Student: How does a binder grip a site made of an exposed loop and nearby helices, where charged side chains, hydrophobic ones and bare backbone lie close together? The target is the bacterial protein YahA, and the binder is a nanobody, numbered sequentially along its chain.

Target: MIAQTILQQIGGRRFAAMTGSRDFINMGNGLRMSLAKNKTSANRLDITYDEGLDLYNMRFYRKTFSKKTFECNTKDIAGYEGVYCDMLEDIFTQVTGLYTRF

Starting nanobody: QVQLQESGGGLVQAGGSLRLSCAASGRSVSDYGMGWFRQAPGKEREFVATISVIGDSTYYTDSVKGRFTISRDNAKNTVYLQMNSLKPDDTAVYYCAASFYLDRPLTGESEYAYWGQGTQVTVSS

Computed backbone of the complex, before any changes:
Amino acid sequence: MIAQTILQQIGGRRFAAMTGSRDFINMGNGLRMSLAKNKTSANRLDITYDEGLDLYNMRFYRKTFSKKTFECNTKDIAGYEGVYCDMLEDIFTQVTGLYTRF
Amino acid sequence: QVQLQESGGGLVQAGGSLRLSCAASGRSVSDYGMGWFRQAPGKEREFVATISVIGDSTYYTDSVKGRFTISRDNAKNTVYLQMNSLKPDDTAVYYCAASFYLDRPLTGESEYAYWGQGTQVTVSS
């Protein structure tokens, strides 16, 4: 239940409503989401569970499709390793500029 | 991998009710967006109902609103479709499906990764 646990810890329905994040995907070992327009070029966030550390890793990135080359391109924007569950929202806001609470 | 098995189909008179069950194994239904689709003879498979992980939000195709109810029982690892006030037009094979998406109305077949074998519902006039 890692994806659902991460979603609960980052704020669940409140987080989705406040940030406009959508398309939450169960990765098995983590949670993926699509990001709303924000202060970076990132359009996706992966939050994965590091079982060895009992902590999370966060990967903000941009995924695009090139019509010229017919290739998917991925560009890492920001990455955080060893994140405590109570820091997920603060890091999200720090990177994206989107607030998760009133 | 989640494996899905539908049951509860059968023959019923118009105005009657049936409860379909979709038993999951291998994974918990709480980890997936769950849906029901149906395919009548000679027609394309169509969306019926979905229940999201986030908020247990439900969505229905217009022709079944107010008559059908999707629900989830995590303790039994089962999703249900309660079908009331059945009409002959509801005659179809009903399929349960599971999606990796957690949060939105999942009305398209392509959004679902795992499918059951289907159960026949026949509504006589």

Tutor: At the start, the binder's CDR3 runs along the target loop from R22 to N26, CDR1 meets the target's N-terminus, and CDR2 touches its first helix. All structures and binding effects here are computed, not measured. Each trial mutates the parent, the best binder so far, and is judged against it.

Student: The first trial is D103K. In CDR3, D103 packs on the target's R22, D23 and F24 and hydrogen-bonds to the backbone of the latter two, though it shares D23's negative charge. What does reversing that charge do?

Tutor: It comes out behind in the prediction, and the binder has no reliable placement. Lysine might attract D23, but it cannot accept hydrogen bonds, which may matter more here.

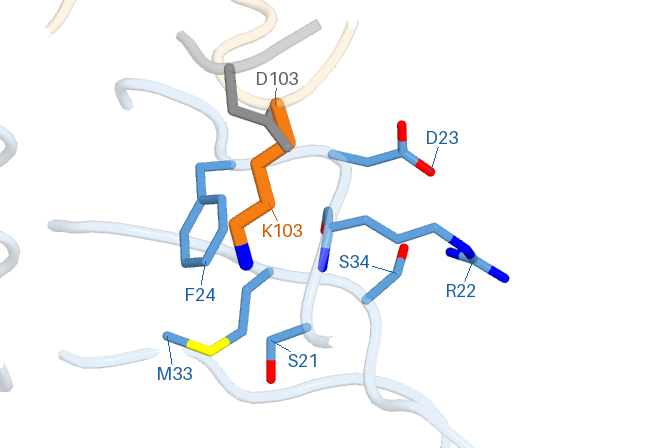
D103K overlaid on the parent's pose near R22, D23 and F24, with the old side chain gray, the new one orange and target residues blue. Only one of the repeated predictions is pictured each time, with dashes for its possible hydrogen bonds; the text counts only contacts that most of the models share.

Student: And D103S, putting a small, neutral side chain against that same backbone?

Tutor: That also ranks lower, with an uncertain pose. Serine can hydrogen-bond but is shorter, so I infer that aspartate's reach and carboxylate outweigh any repulsion from the target's D23.

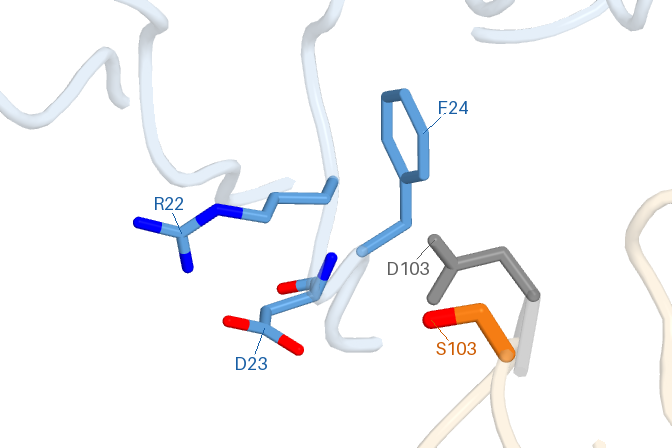
D103S beside target residues R22, D23 and F24.

Student: F100 in CDR3 forms a backbone-to-backbone hydrogen bond with the target's N26. How does F100V fare?

Tutor: The prediction is about even, so the parent stays. Valine keeps that bond and packs on the target's I25, while binder V53 loses contact with target Q4. The ring seems dispensable, as suits a bond made by the main chain.

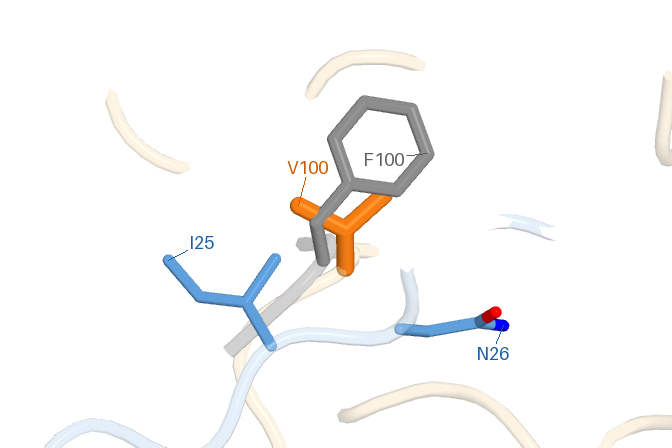
F100V with target residues I25 and N26.

Student: What about I54N/Y101L/D103Y/R104P? In CDR2, I54 packs on the target's L7 and F24. In CDR3, Y101 packs on its D23 and I25, D103 holds its loop backbone, and R104 forms a salt bridge with D23.

Tutor: The set is expected to hurt, and no convincing complex emerges. Losing D103 is a suspect, given the earlier trials, but the blame cannot be divided.

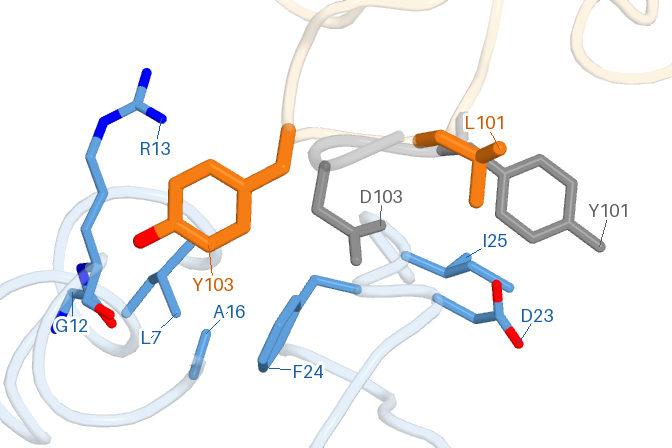
D103Y and Y101L in a view including target residues D23, F24 and I25.

Student: Next is D31F/G55D/L102P/R104T. D31 in CDR1 packs on the target's M1 and has a backbone hydrogen bond to N26. G55 in CDR2 grazes target R13. L102 in CDR3 packs on target F24 and N26 and pairs backbones with F24, while R104 bridges to D23.

Tutor: This is a predicted loss, with the pose unresolved. Proline lacks a backbone NH and could disrupt the pairing with F24, though no single mutation is isolated.

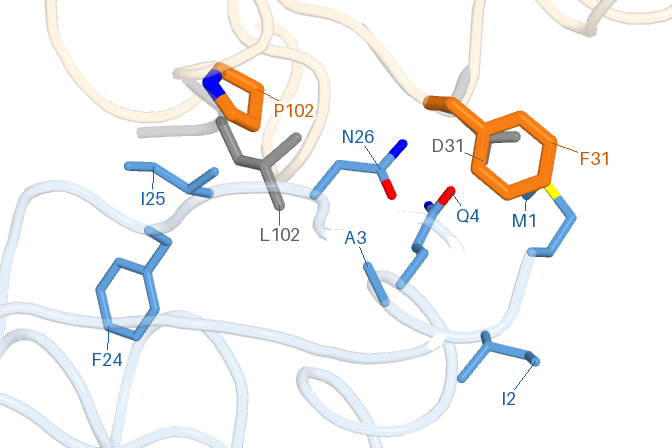
L102P and D31F overlaid on the parent's pose near target residues M1, F24 and N26.

Student: How about L102D alone, replacing the leucine that lies against the target's F24 and N26?

Tutor: It is computed to be unfavorable, and the docking becomes uncertain. Aspartate could still pair backbones, so the likely trouble is a charge where hydrophobic packing used to be.

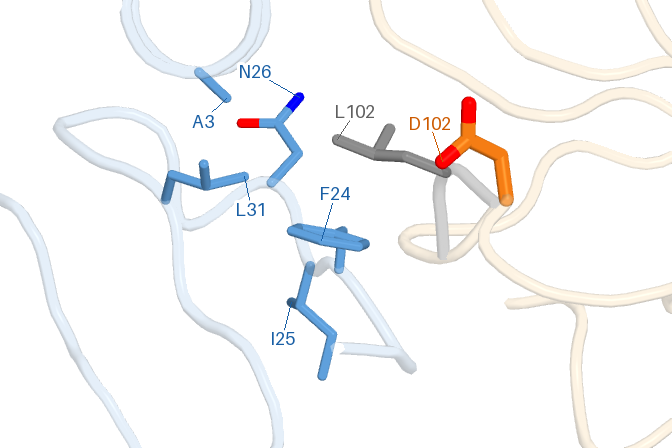
L102D overlaid on the parent's pose near target residues F24, I25 and N26.

Student: R104F swaps the salt bridge with the target's D23 for an aromatic ring. What happens?

Tutor: It ranks lower and yields no dependable pose. A purely hydrophobic ring is probably a poor neighbor for a carboxylate.

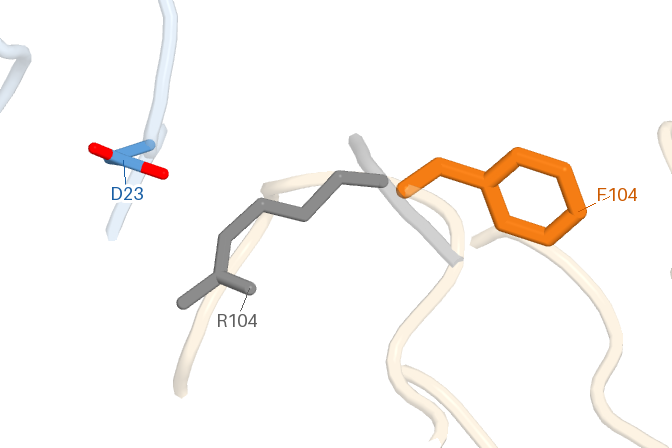
R104F overlaid on the parent's pose beside target D23.

Student: And F100H, at the position that pairs backbones with the target's N26?

Tutor: The predicted ranking hardly moves, and the parent is kept. The backbone bond survives, although binder I54 no longer packs on target F24. As with valine, the main chain appears to do the work.

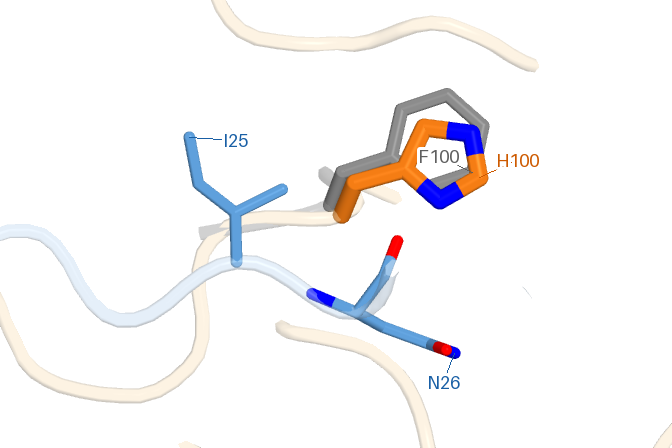
F100H next to target residues I25 and N26.

Student: Consider D31E/I54P/Y101F/D103E. On the target, D31 touches M1 and N26, I54 touches L7 and F24, Y101 touches D23 and I25, and D103 bonds to the loop backbone.

Tutor: Together they come out behind in the prediction, without a trustworthy pose. Glutamate keeps the charge but may overreach, and proline may distort CDR2. This trial cannot separate those possibilities.

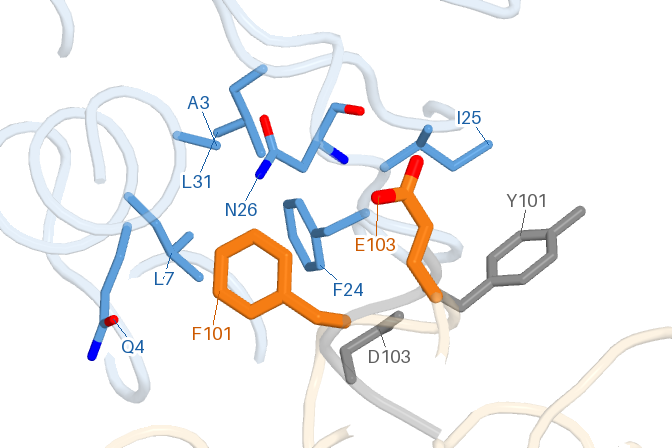
Y101F and D103E in a view including target residues F24, I25 and N26.

Student: What does R104H do, given arginine's salt bridge to the target's D23?

Tutor: It is a predicted gain and becomes the parent. Histidine only brushes D23, binder Y101 loses its contact with D23, and binder V53 loses target Q4, so the contacts don't explain the gain. The bridge appears optional, and histidine's polarity may be what separates it from phenylalanine.

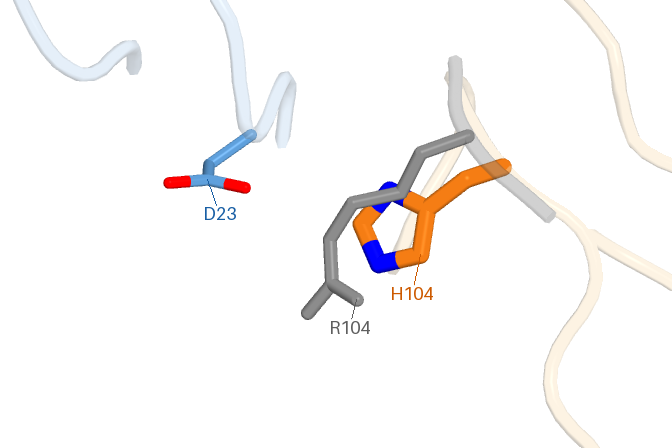
R104H beside target D23.

Student: Now F100R/Y101N/H104R/E111D, all in CDR3. F100 pairs backbones with the target's N26, Y101 packs on its I25, H104 skims its D23, and E111 has no lasting target contact.

Tutor: The combination ranks higher, and the whole set is carried forward. R100 keeps the backbone bond, N101 still packs on I25, the restored R104 bridges to D23, and D111 makes no steady contact. This trial alone cannot assign credit.

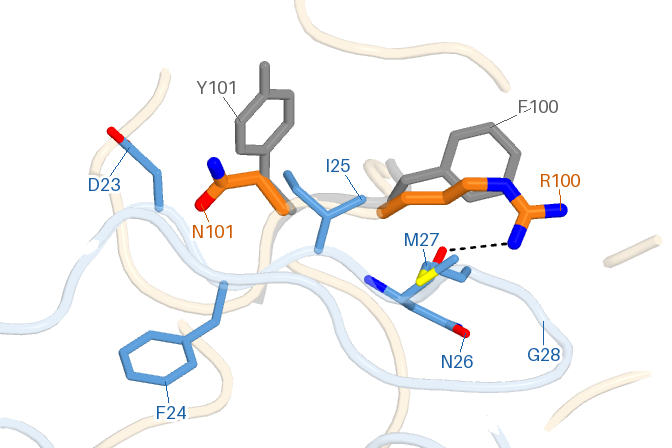
F100R and Y101N along the target loop from D23 to G28.

Student: In this parent, D31 packs on the target's M1, hydrogen-bonds to its backbone and keeps the backbone bond to N26. What about D31W?

Tutor: That is a large predicted loss, with no credible placement. Tryptophan is bulky and has no carboxylate, so it probably suits the target's polar N-terminus poorly.

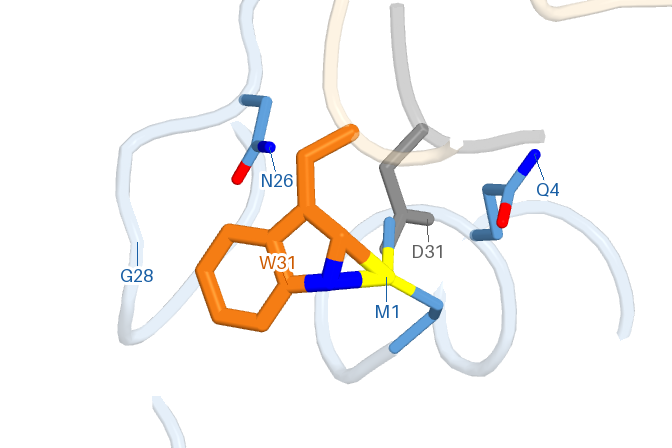
D31W near target residues M1, Q4 and N26.

Student: N101 packs on the target's I25. How does N101Y, a return to tyrosine, compare?

Tutor: It comes out far behind in the prediction. Yet tyrosine packs on both D23 and I25, and binder V53 regains target Q4, so the contacts offer no explanation. The reversal does show that asparagine is strongly favored over tyrosine in this parent, and that more contact need not mean better predicted binding.

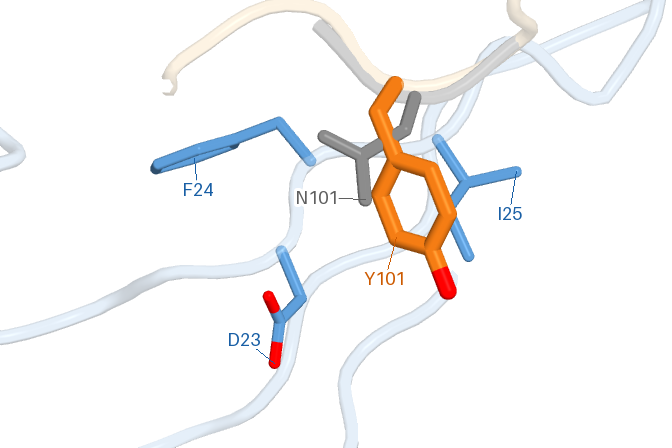
N101Y with target residues D23, F24 and I25.

Student: What about G55D by itself, where the glycine only just reaches the target's R13?

Tutor: It is expected to help greatly, and it joins the parent. D55 packs on R13 and forms a salt bridge with it. Binder I54 also gains target G12, V53 regains Q4, and D31 adds a hydrogen bond to the backbone of I2. The charge pair plausibly anchors CDR2 and settles its neighbors. This mutation was in a losing set earlier, so a group's result says little about each member.

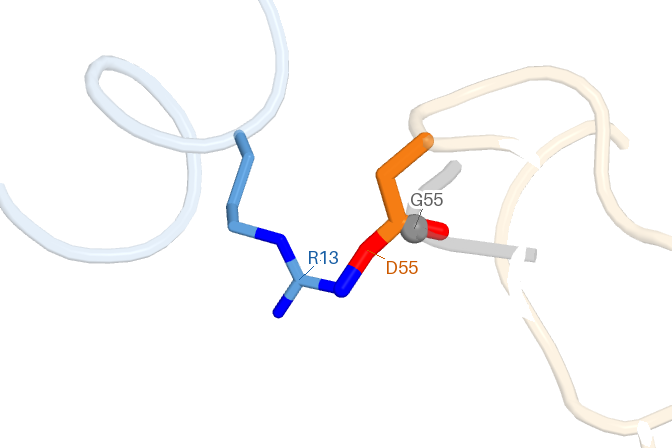
G55D beside target R13.

Student: L102 now packs on the target's A3, L7 and F24, and still pairs backbones with F24. What does L102S give?

Tutor: It ranks far lower, and the pose is no longer reliable. Serine is uncharged, so together with L102D this suggests that the position needs hydrophobic bulk to fill the space between the target's helix and loop.

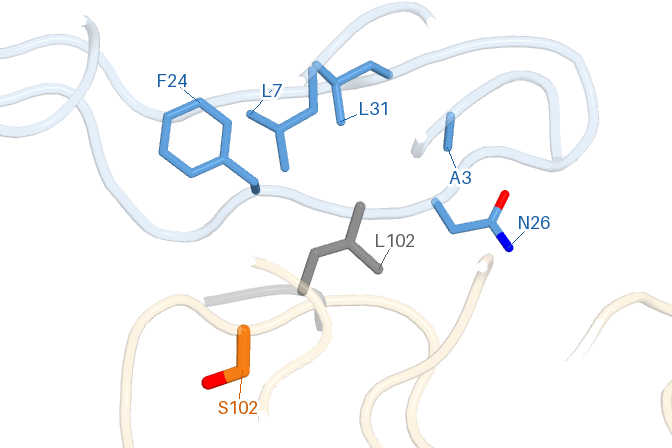
L102S overlaid on the parent's pose near target residues A3, L7 and F24.

Student: D31 now hydrogen-bonds to the backbone of the target's M1, I2 and Q4, alongside its packing on M1 and its bond to N26. How does D31M do?

Tutor: It is computed to be strongly unfavorable, leaving the pose in doubt. Methionine is flexible and slimmer than tryptophan, so the missing carboxylate looks like the shared problem. The first turn of a helix exposes backbone NH groups, which favor a negative partner.

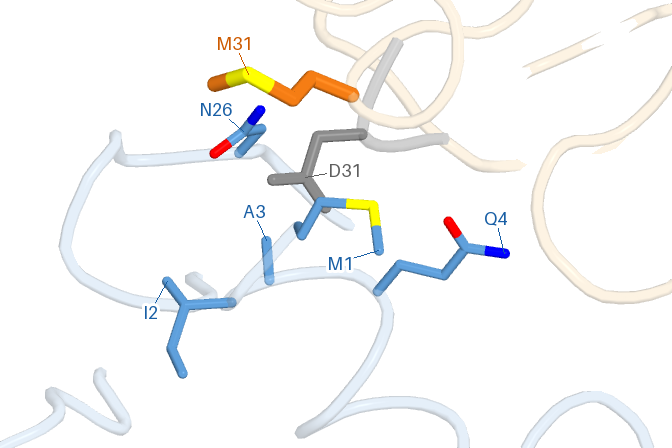
D31M near target residues M1 to Q4 and N26.

Student: And D31N, which puts an amide of similar size against that stretch of backbone?

Tutor: It is a predicted loss, though a smaller one. Asparagine hydrogen-bonds to the backbone of the target's M1, A3 and Q4, and keeps the M1 packing and the N26 bond. Shape and polarity seem to preserve the pose, while the charge probably adds something more.

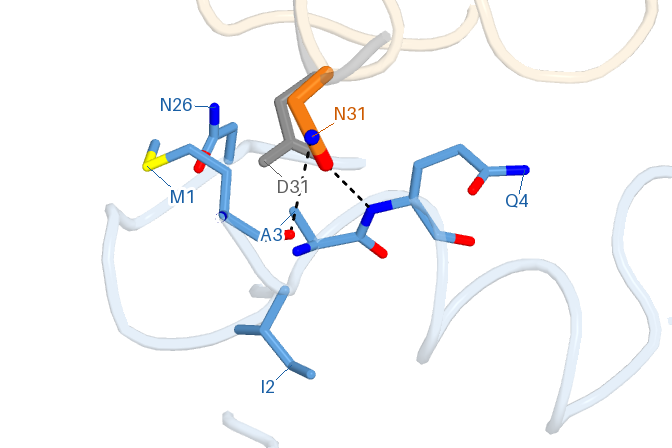
D31N with target residues M1 to Q4 and N26.

Student: Take D31L/Y32D/I54R/D103A. D31 holds the start of the target's helix, and Y32 in CDR1 lightly touches its N26. I54 packs on its L7, G12, R13 and F24, and D103 bonds to the backbone of D23 and F24.

Tutor: The set is expected to hurt badly, and no clear pose is found. It removes aspartates that were sensitive on their own and puts a positive charge near the target's R13. Any of these could contribute.

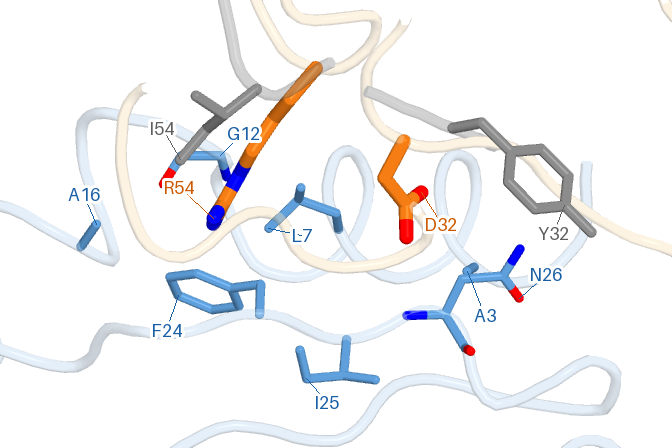
I54R and Y32D overlaid on the parent's pose near target residues L7, F24 and N26.

Student: R100 pairs backbones with the target's N26, makes a further hydrogen bond to that backbone and packs on the residue. What about R100N?

Tutor: It ranks lower. Only the backbone pairing remains, as with phenylalanine and histidine earlier. Arginine's long side chain probably adds a hold that asparagine cannot reach.

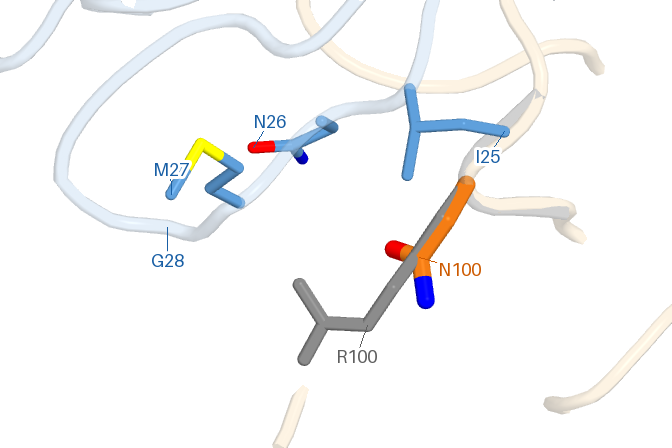
R100N beside the target loop from I25 to G28.

Student: Which design is best overall?

Tutor: The one carrying G55D/F100R/Y101N/E111D. It comes out far ahead of the start in the prediction, with a confidently modelled interface. E111D was never tried alone, so its contribution is unknown.

Final nanobody: QVQLQESGGGLVQAGGSLRLSCAASGRSVSDYGMGWFRQAPGKEREFVATISVIDDSTYYTDSVKGRFTISRDNAKNTVYLQMNSLKPDDTAVYYCAASRNLDRPLTGESDYAYWGQGTQVTVSS

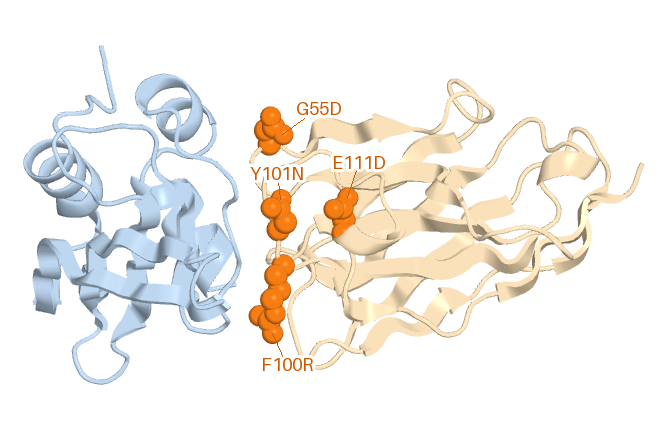
The final complex, with the target pale blue, the binder pale orange and side chains that differ from the start as orange spheres.

Student: So what does this target want from a binder?

Tutor: The predictions favor aspartates at binder position 31 for the start of the target's helix, at 55 for its R13, and at 103 for its loop backbone, despite the nearby D23. They favor CDR3 pairing backbones with the target's F24 and N26, with leucine at 102 against A3, L7 and F24. Binder I54 adds hydrophobic packing, although it was only changed in groups.

Arginine is preferred to asparagine at 100, and asparagine to tyrosine at 101. Position 104 accepts arginine or histidine beside the target's D23, while phenylalanine ranks lower. The changes to avoid, on these predictions, are hydrophobic side chains at 31, small polar or acidic ones at 102, and giving up D103 merely to relieve a like-charge contact.